Dihydrofolate reductase minibinder: mutant notes

The target is a bacterial dihydrofolate reductase, possibly shown here as a single domain of the protein. This enzyme reduces dihydrofolate to tetrahydrofolate, which cells need to make DNA building blocks.

Target sequence: MVAALGRNRVIGRAGALPWHLPVDLAHFKRLTRKGVLLMGRRTWESIGCRPLPGRRILVLSSRSSLPGEGAEQVASLDQALELCRGLERLWVAGGQTVYEECLPRATGLELTRVELAPPGDAFFPEFDERQWVLEEERPHAADERNPLDCRFQRWRRPA

The site combines a greasy surface with a strongly basic one. Helix residues P22, L25, A26 and F28 and loop residues L52 and P53 supply most of the greasy part, with I47 nearby. K29, R50, R55 and R145 supply positive charge, and H20, C49 and G68 lie in loops along the edge.

The binder is a 63-residue minibinder built from helices.

Starting design: NLEEERDAAFARFILRQFNMDEKAIARTSIESLRKVAKKADKWFAGEEDEEALAEFQEEIVSQ

Predicted starting complex, target first:
Amino acid sequence: MVAALGRNRVIGRAGALPWHLPVDLAHFKRLTRKGVLLMGRRTWESIGCRPLPGRRILVLSSRSSLPGEGAEQVASLDQALELCRGLERLWVAGGQTVYEECLPRATGLELTRVELAPPGDAFFPEFDERQWVLEEERPHAADERNPLDCRFQRWRRPA
Amino acid sequence: NLEEERDAAFARFILRQFNMDEKAIARTSIESLRKVAKKADKWFAGEEDEEALAEFQEEIVSQ
Repeated sequence: MVAALGRNRVIGRAGALPWHLPVDLAHFKRLTRKGVLLMGRRTWESIGCRPLPGRRILVLSSRSSLPGEGAEQVASLDQALELCRGLERLWVAGGQTVYEECLPRATGLELTRVELAPPGDAFFPEFDERQWVLEEERPHAADERNPLDCRFQRWRRPA
Repeated sequence: NLEEERDAAFARFILRQFNMDEKAIARTSIESLRKVAKKADKWFAGEEDEEALAEFQEEIVSQ
């Protein structure tokens, strides 16, 4: 799973991120390059209902059709995993409901911990850190273009 | 024109990552938003380095 969250676990407000951090967008780009992304309908809409170049987009939705073009609709996580059989990785890119559904099956977390606790209406699910191994953490200090400190974390579920 | 609307929405998503000022985003013309979308597509397709990010940010802010 890939997500950026505040100290209060907020991931969104009114369909948008409650911060701007170009370094986090670059991190997301690097992680997901040439990859397969699973997202909810709201997240698909937030990126303009069009695919990110070089990525395969799966949208988890129970509706009859998707807006836009260039994504594949799936009805369940199991369907997404079947389409990705033989692939090394499926990236789960949000939002809240999709993270909640996928977290029990997730084997890795790429979390950006943003040093802010803003108001929001969408949250990353709580997870028991004792059941996970923090493999790597890289701090990024605020700078001229990135107004907030953040930490890039890689978590792995033990085998 | 659905393609233009989708490009504009993607561009607004990108601009929000580099600029929190929603008023500035709302004032951005559809022509400028489409240029942002094209530059963002190229950036997403390319490899990452810090100079490329800084140049990308300056290009989209200047639209």

In the starting model, binder helix 1 lays F10, F13 and F18 against the target's I47, L52, P22 and L25, while D7 forms a salt bridge with R50. Helix 3 brings W43 and F44 to the L25/K29 surface, and D41 also pairs with R50. On helix 4, E58 pairs with R145. Structures and effects alike are computed, not measured: every effect below rests on how a structure prediction model scores the interface. Each mutant is compared with the best design so far, and its swaps are carried forward only if it takes that place.

1. The first mutant carries one swap, A54V, on helix 4. It is predicted to leave the stability of the complex about unchanged, so the best design so far stays as it is. A54 only grazes the target's R145, and V54 makes fuller contact with it. Binder E48 also gains a salt bridge with target R30. The contacts don't show why these additions count for so little.

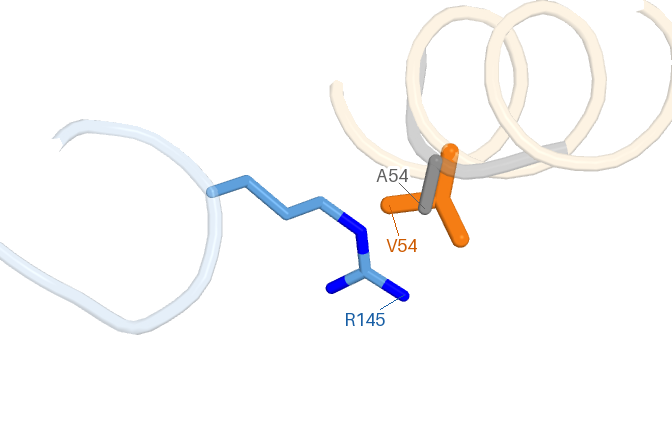
A54V beside target R145, with the old side chain in gray, the new one in orange and the target in blue. The close-ups each come from a single predicted structure, whose polar contacts are dashed; some don't hold up in repeat predictions, and the text doesn't count them.

2. This mutant combines F18L, D41F, E47D and E58D. Together they are predicted to destabilize the complex, and none is kept. F18 sits against P22 and L25; L18 keeps P22 and reaches H20, but loses L25. D41 gives up its salt bridge with R50 when it becomes F41, though the ring still touches R50 and P53. D47 loses a marginal contact with K29 and R33, while D58 still pairs with R145. Losing a negative charge beside R50 probably hurts, but the swaps are not separated.

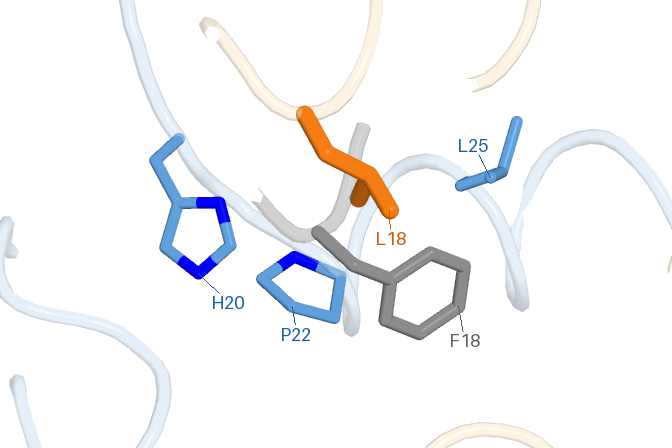
F18L, with target H20, P22 and L25.

3. Here the swaps are D7Y, A9L, F10D and D41T. The group is predicted to destabilize the complex severely, and the best design so far is unchanged. The model no longer places the binder reliably, so there are no new contacts to read. What is at stake is clear from the old ones: D7 and D41 both pair with R50, F10 covers I47, R50 and L52, and A9 lies at the edge of S46 and G48. Two acids facing an arginine disappear at once, which may contribute.

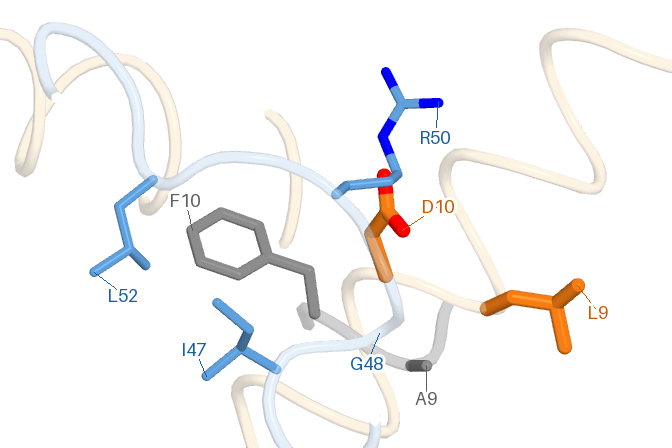
F10D and A9L, with target I47, G48, R50 and L52.

4. D7N, F10R, F18Y and E47D make up this mutant. It is predicted to destabilize the complex, and the earlier design is retained. N7 keeps a hydrogen bond to R50 but not the salt bridge. R10 bonds to the backbone of I47, R50 and P51, yet it replaces a greasy ring with a positive charge close to R50. Y18 holds P22 and loses L25, while D47 gains a salt bridge with R33. Repulsion between R10 and R50 is a likely part of the cost, though the other swaps may share it.

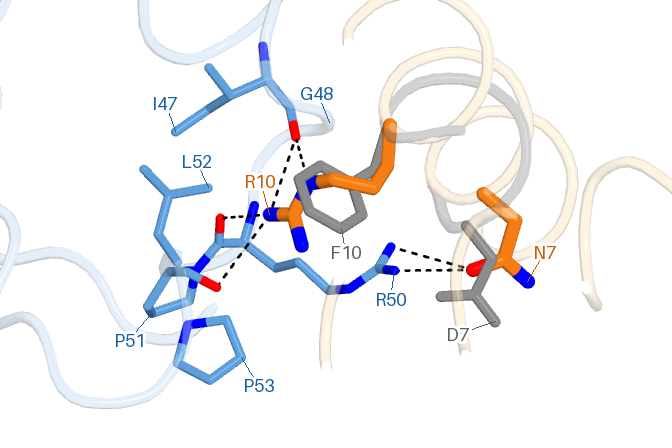
F10R and D7N, with target I47, G48, R50, P51, L52 and P53.

5. The next four swaps are F44Y, E47Q, L53Y and A54E. With all of them in place, the complex is predicted to be strongly destabilized, and none is carried forward. F44 is a central contact on helix 3, covering L25, F28, K29, L52 and P53, with its backbone bonded to R55. The other three positions only brush the target. No dependable placement comes out of the model, so the loss can't be assigned to any one swap.

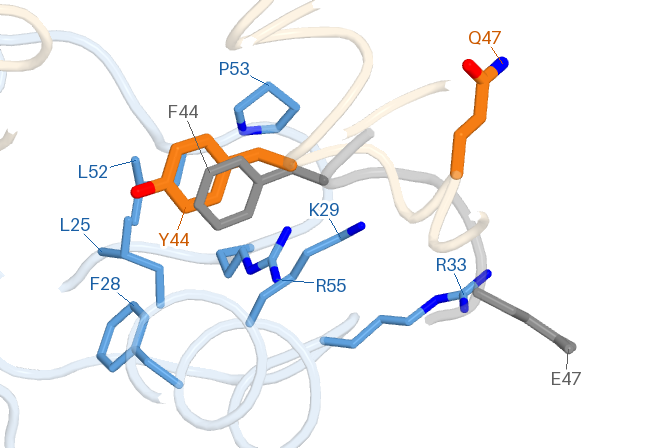
F44Y and E47Q, with target L25, F28, K29, R33, L52, P53 and R55.

6. F10L, M20F, F44E and E47P are combined in this mutant. The predicted effect is again a large destabilization of the complex, and the best design so far stands. The predicted placement is unreliable here too. Before the swaps, F10 and F44 cover much of the greasy surface, E47 is peripheral and M20 has no steady contact. A charged E44 would sit poorly against L25, F28 and L52, which may explain part of the drop.

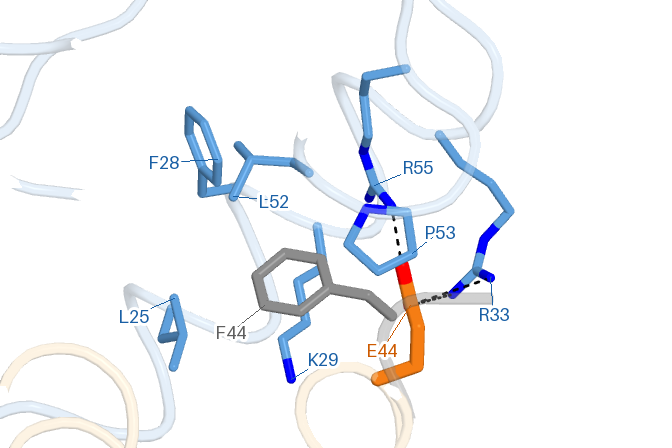
F44E, with target L25, F28, K29, R33, L52, P53 and R55.

7. This mutant brings together F10D, R16W, M20T and D41F. It is predicted to destabilize the complex by a wide margin, so all four are dropped. Once more the binder has no trustworthy placement. F10 loses its greasy ring and D41 its charge, while R16 only skims A16 and H20 beforehand and M20 touches nothing steadily. Swapping the characters of positions 10 and 41 does not preserve the interface, but the individual shares remain unknown.

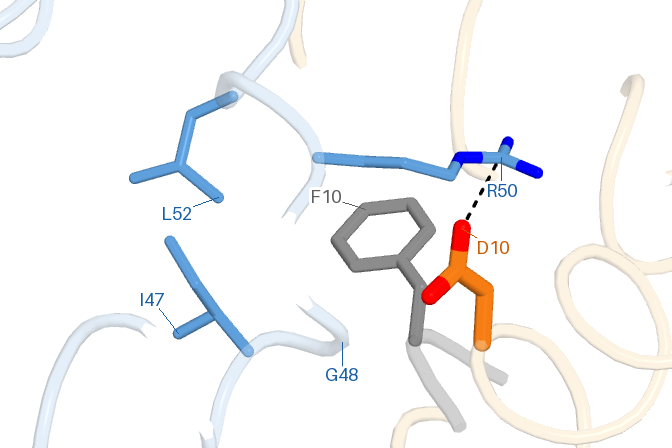
F10D, with target I47, G48, R50 and L52.

8. A9I, N19G, A37L and A54D come next. For this set, no real change in the stability of the complex is predicted, and the best design so far remains. The larger I9 settles on G48, and L37 reaches R50, where A37 only grazes it. G19 keeps a slight touch on H20, and D54 loses the marginal contact with R145. Elsewhere R6 moves from R50 to G48, and F44 lets go of F28. Gains and losses may simply offset each other.

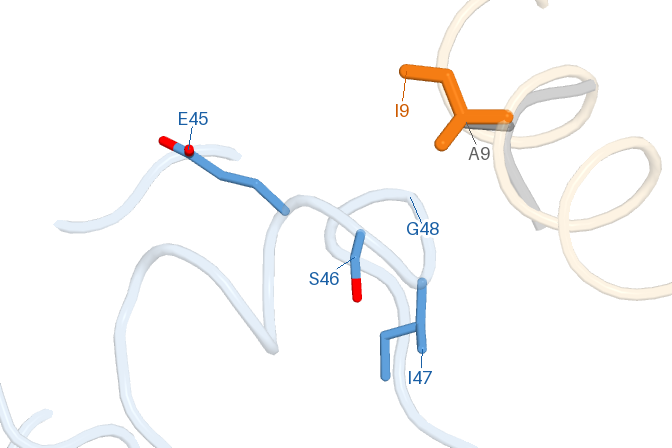
A9I, with target E45, S46, I47 and G48.

9. The swaps in this mutant are F13L, R16K, F18Y and G46A. Their combined effect is predicted to destabilize the complex, and none is kept. L13 stays on I47 but loses S46, and Y18 keeps P22 while losing L25. K16 gains a backbone hydrogen bond to H20, and A46 keeps its backbone bond to K29. F44 also loses L25 and P53. Reduced greasy contact is a plausible cause, with no single swap identified.

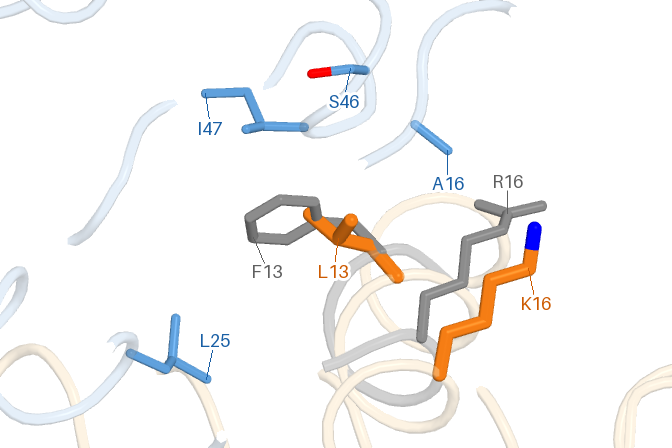
F13L and R16K, with target A16, L25, S46 and I47.

10. F10A stands alone in this mutant. It is predicted to destabilize the complex, and F10 stays. The small A10 still touches R50 but no longer reaches I47 or L52, and R6 loses R50 as well. In this background, the lost ring surface probably accounts for the drop.

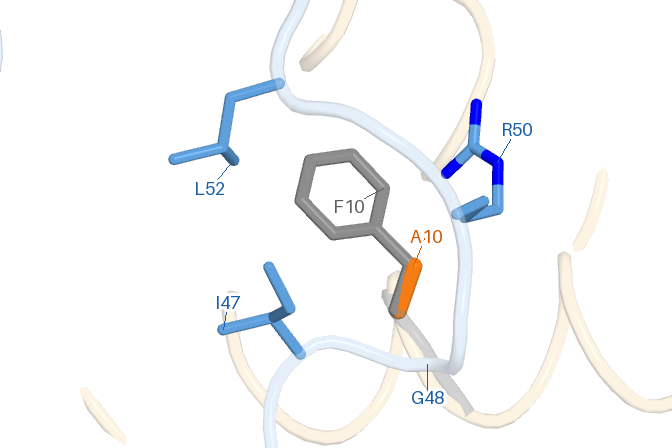
F10A, with target I47, G48, R50 and L52.

11. Q17G is another single swap on helix 1. It is predicted to stabilize the complex, and the mutant becomes the best design so far. Q17 lies against L25, whereas G17 only skims L21, P22 and L25. Around it, R16 gains H20, N19 gains P22 and D49 forms a salt bridge with K29, while R6 loses R50, F18 loses P22 and F44 loses L25. Removing a polar side chain from a greasy spot may help, though the contacts are mixed.

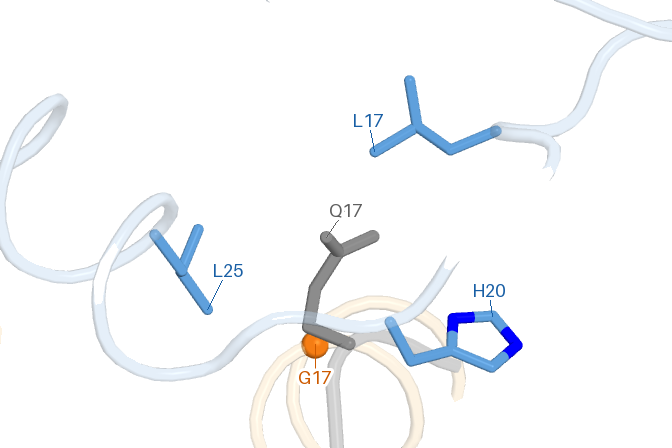
Q17G, with target L17, H20 and L25.

12. With G17 in place, A9G is the only new swap. The complex is predicted to be strongly destabilized, so A9 is retained. Both residues make only slight contact around G48. R6 regains R50, F18 regains P22 and F44 regains L25, but R16 loses H20, N19 loses P22 and E47 loses a backbone bond to K29. These contacts don't explain so large a drop.

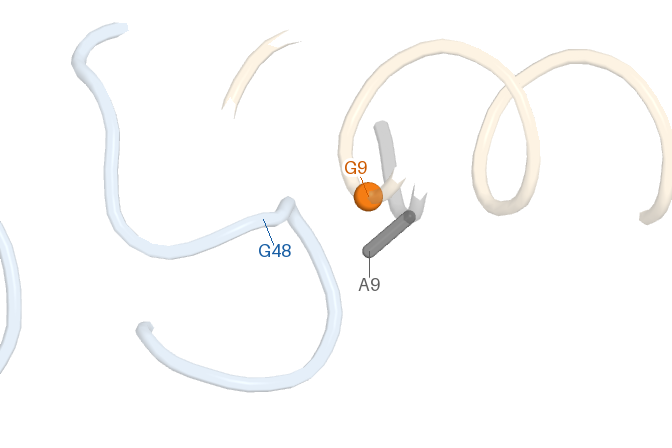
A9G, with target G48.

13. R6H, I14A, F18L and Q57M are introduced together. The group is predicted to stabilize the complex, and all four are carried forward. H6 keeps C49 but gives up G48 and G68. L18 sits on P22 where F18 holds L25, A14 still skims L25, and position 57 has no steady contact either way. E50 gains a salt bridge with R145, while D49 and E47 lose their links to K29. The new charge pair may help, but the contacts don't single out a cause.

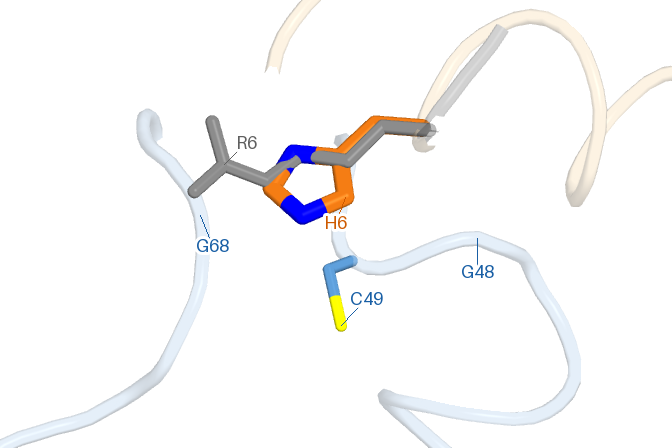
R6H, with target G48, C49 and G68.

14. F10A returns in this newer background, paired with A54V. This time the pair is predicted to stabilize the complex, and both swaps are kept. A10 holds R50 and loses L52, F44 loses P53, and V54 touches R145 as lightly as A54 does. The contacts don't explain the gain. F10A alone has the opposite predicted effect in the starting design, so either the background or V54 must matter.

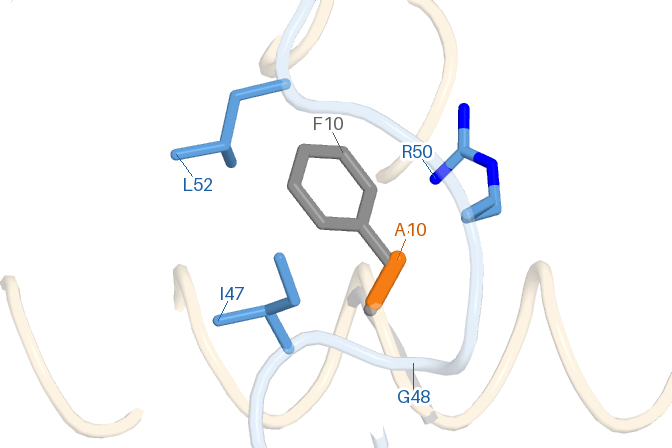
F10A, with target I47, G48, R50 and L52.

15. G46E is a lone swap in the loop before helix 4. It is predicted to leave the complex neither clearly more nor less stable, so G46 remains. G46 only brushes K29 and R33, while E46 forms a salt bridge with K29. F44 gains P53 but loses L25 and R55, which may cancel the benefit of the opposite charges.

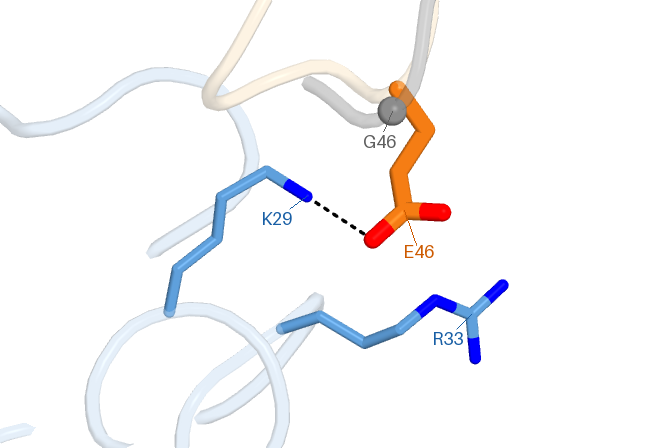
G46E, with target K29 and R33.

16. This mutant carries H6R and V54A, restoring the starting residues at both positions. A large destabilization of the complex is predicted, and H6 and V54 stay. H6 touches C49 and R50; R6 touches C49 and G68. Position 54 grazes R145 in both forms. An extra positive charge near R50 may be unwelcome, but the two swaps are not separated.

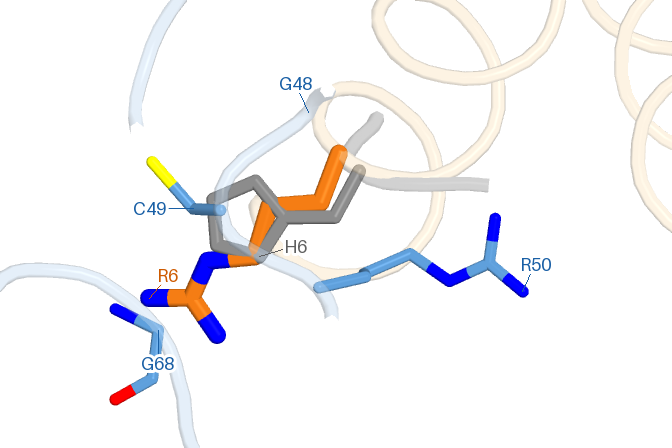
H6R, with target G48, C49, R50 and G68.

17. E3K, S32N, F44W and A52S form the next set. Together they are predicted to stabilize the complex, and all four join the best design so far. Positions 3, 32 and 52 have no steady target contact before or after. F44 covers L25, K29, L52 and R55; W44 keeps these, adds F28 and P53, and preserves the backbone bond to R55. The larger aromatic surface is the likeliest source of the gain, though F44W is not tested alone.

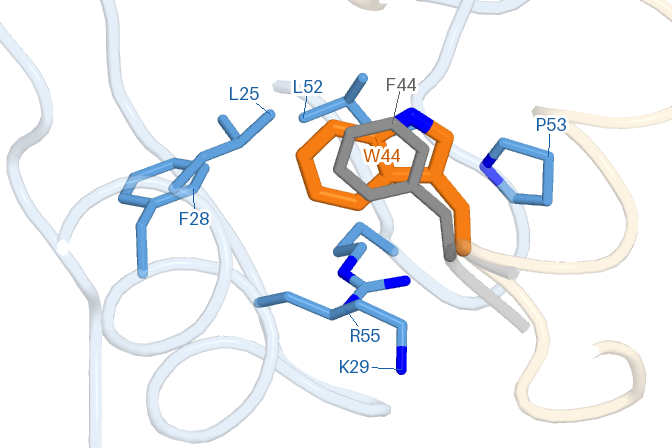
F44W, with target L25, F28, K29, L52, P53 and R55.

18. D41R is a single swap on helix 3. It is predicted to destabilize the complex severely, and D41 is kept. D41 pairs with R50 and rests on P53; R41 keeps only P53. Replacing an attraction to R50 with a like charge is the probable reason.

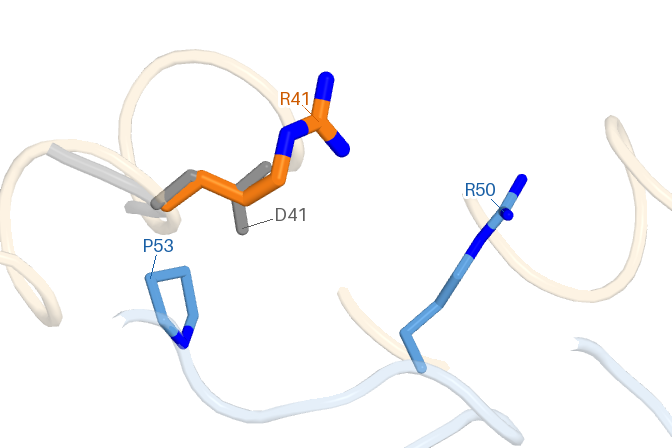
D41R, with target R50 and P53.

The best design overall is the mutant from paragraph 17, predicted to stabilize the complex far more than the starting design does.

Final design: NLKEEHDAAAARFALRGLNMDEKAIARTSIENLRKVAKKADKWWAGEEDEESLVEFMEEIVSQ

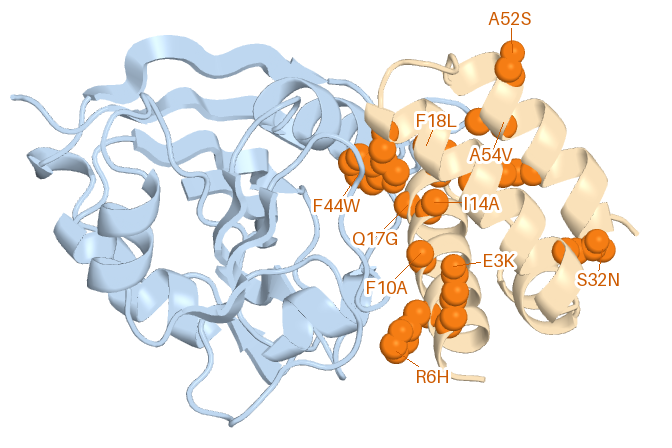
The whole final complex, with the target in pale blue, the binder in pale orange and the side chains that differ from the start as orange spheres.

What this target wants from a binder

The predictions favor a broad aromatic at position 44, facing L25, F28, L52 and P53. W44 appears in a favorable group, while the groups with Y44 and E44 fare very badly. W43 lies alongside on L25, A26 and K29 and is never varied, so its importance is only inferred.

Acids suit the surface around R50. D41 has the clearest support: D41R alone is very costly, and every group that replaces D41 loses ground. D7 also pairs with R50, and both groups that change it fare worse. E50 pairs with R145 in the final model, but is itself untested.

Helix 1 needs closer fitting. Glycine at 17 is favored on its own, and alanine at 9 is far better than glycine, though isoleucine is tolerated within a group. F13 covers L25 and I47, and its one replacement, leucine, belongs to a losing group. Position 18 wants a greasy side chain on P22 and L25; leucine appears in both a losing and a winning group, tyrosine only in losing ones. Histidine at 6 is favored over arginine, but only in combined swaps.

Position 10 depends on its surroundings: alanine hurts in the starting design and belongs to a winning pair later. Groups placing aspartate or arginine there all lose. Above all, the predictions favor avoiding positive charge beside R50 and charge against the greasy surface, and rechecking a swap whenever its background changes.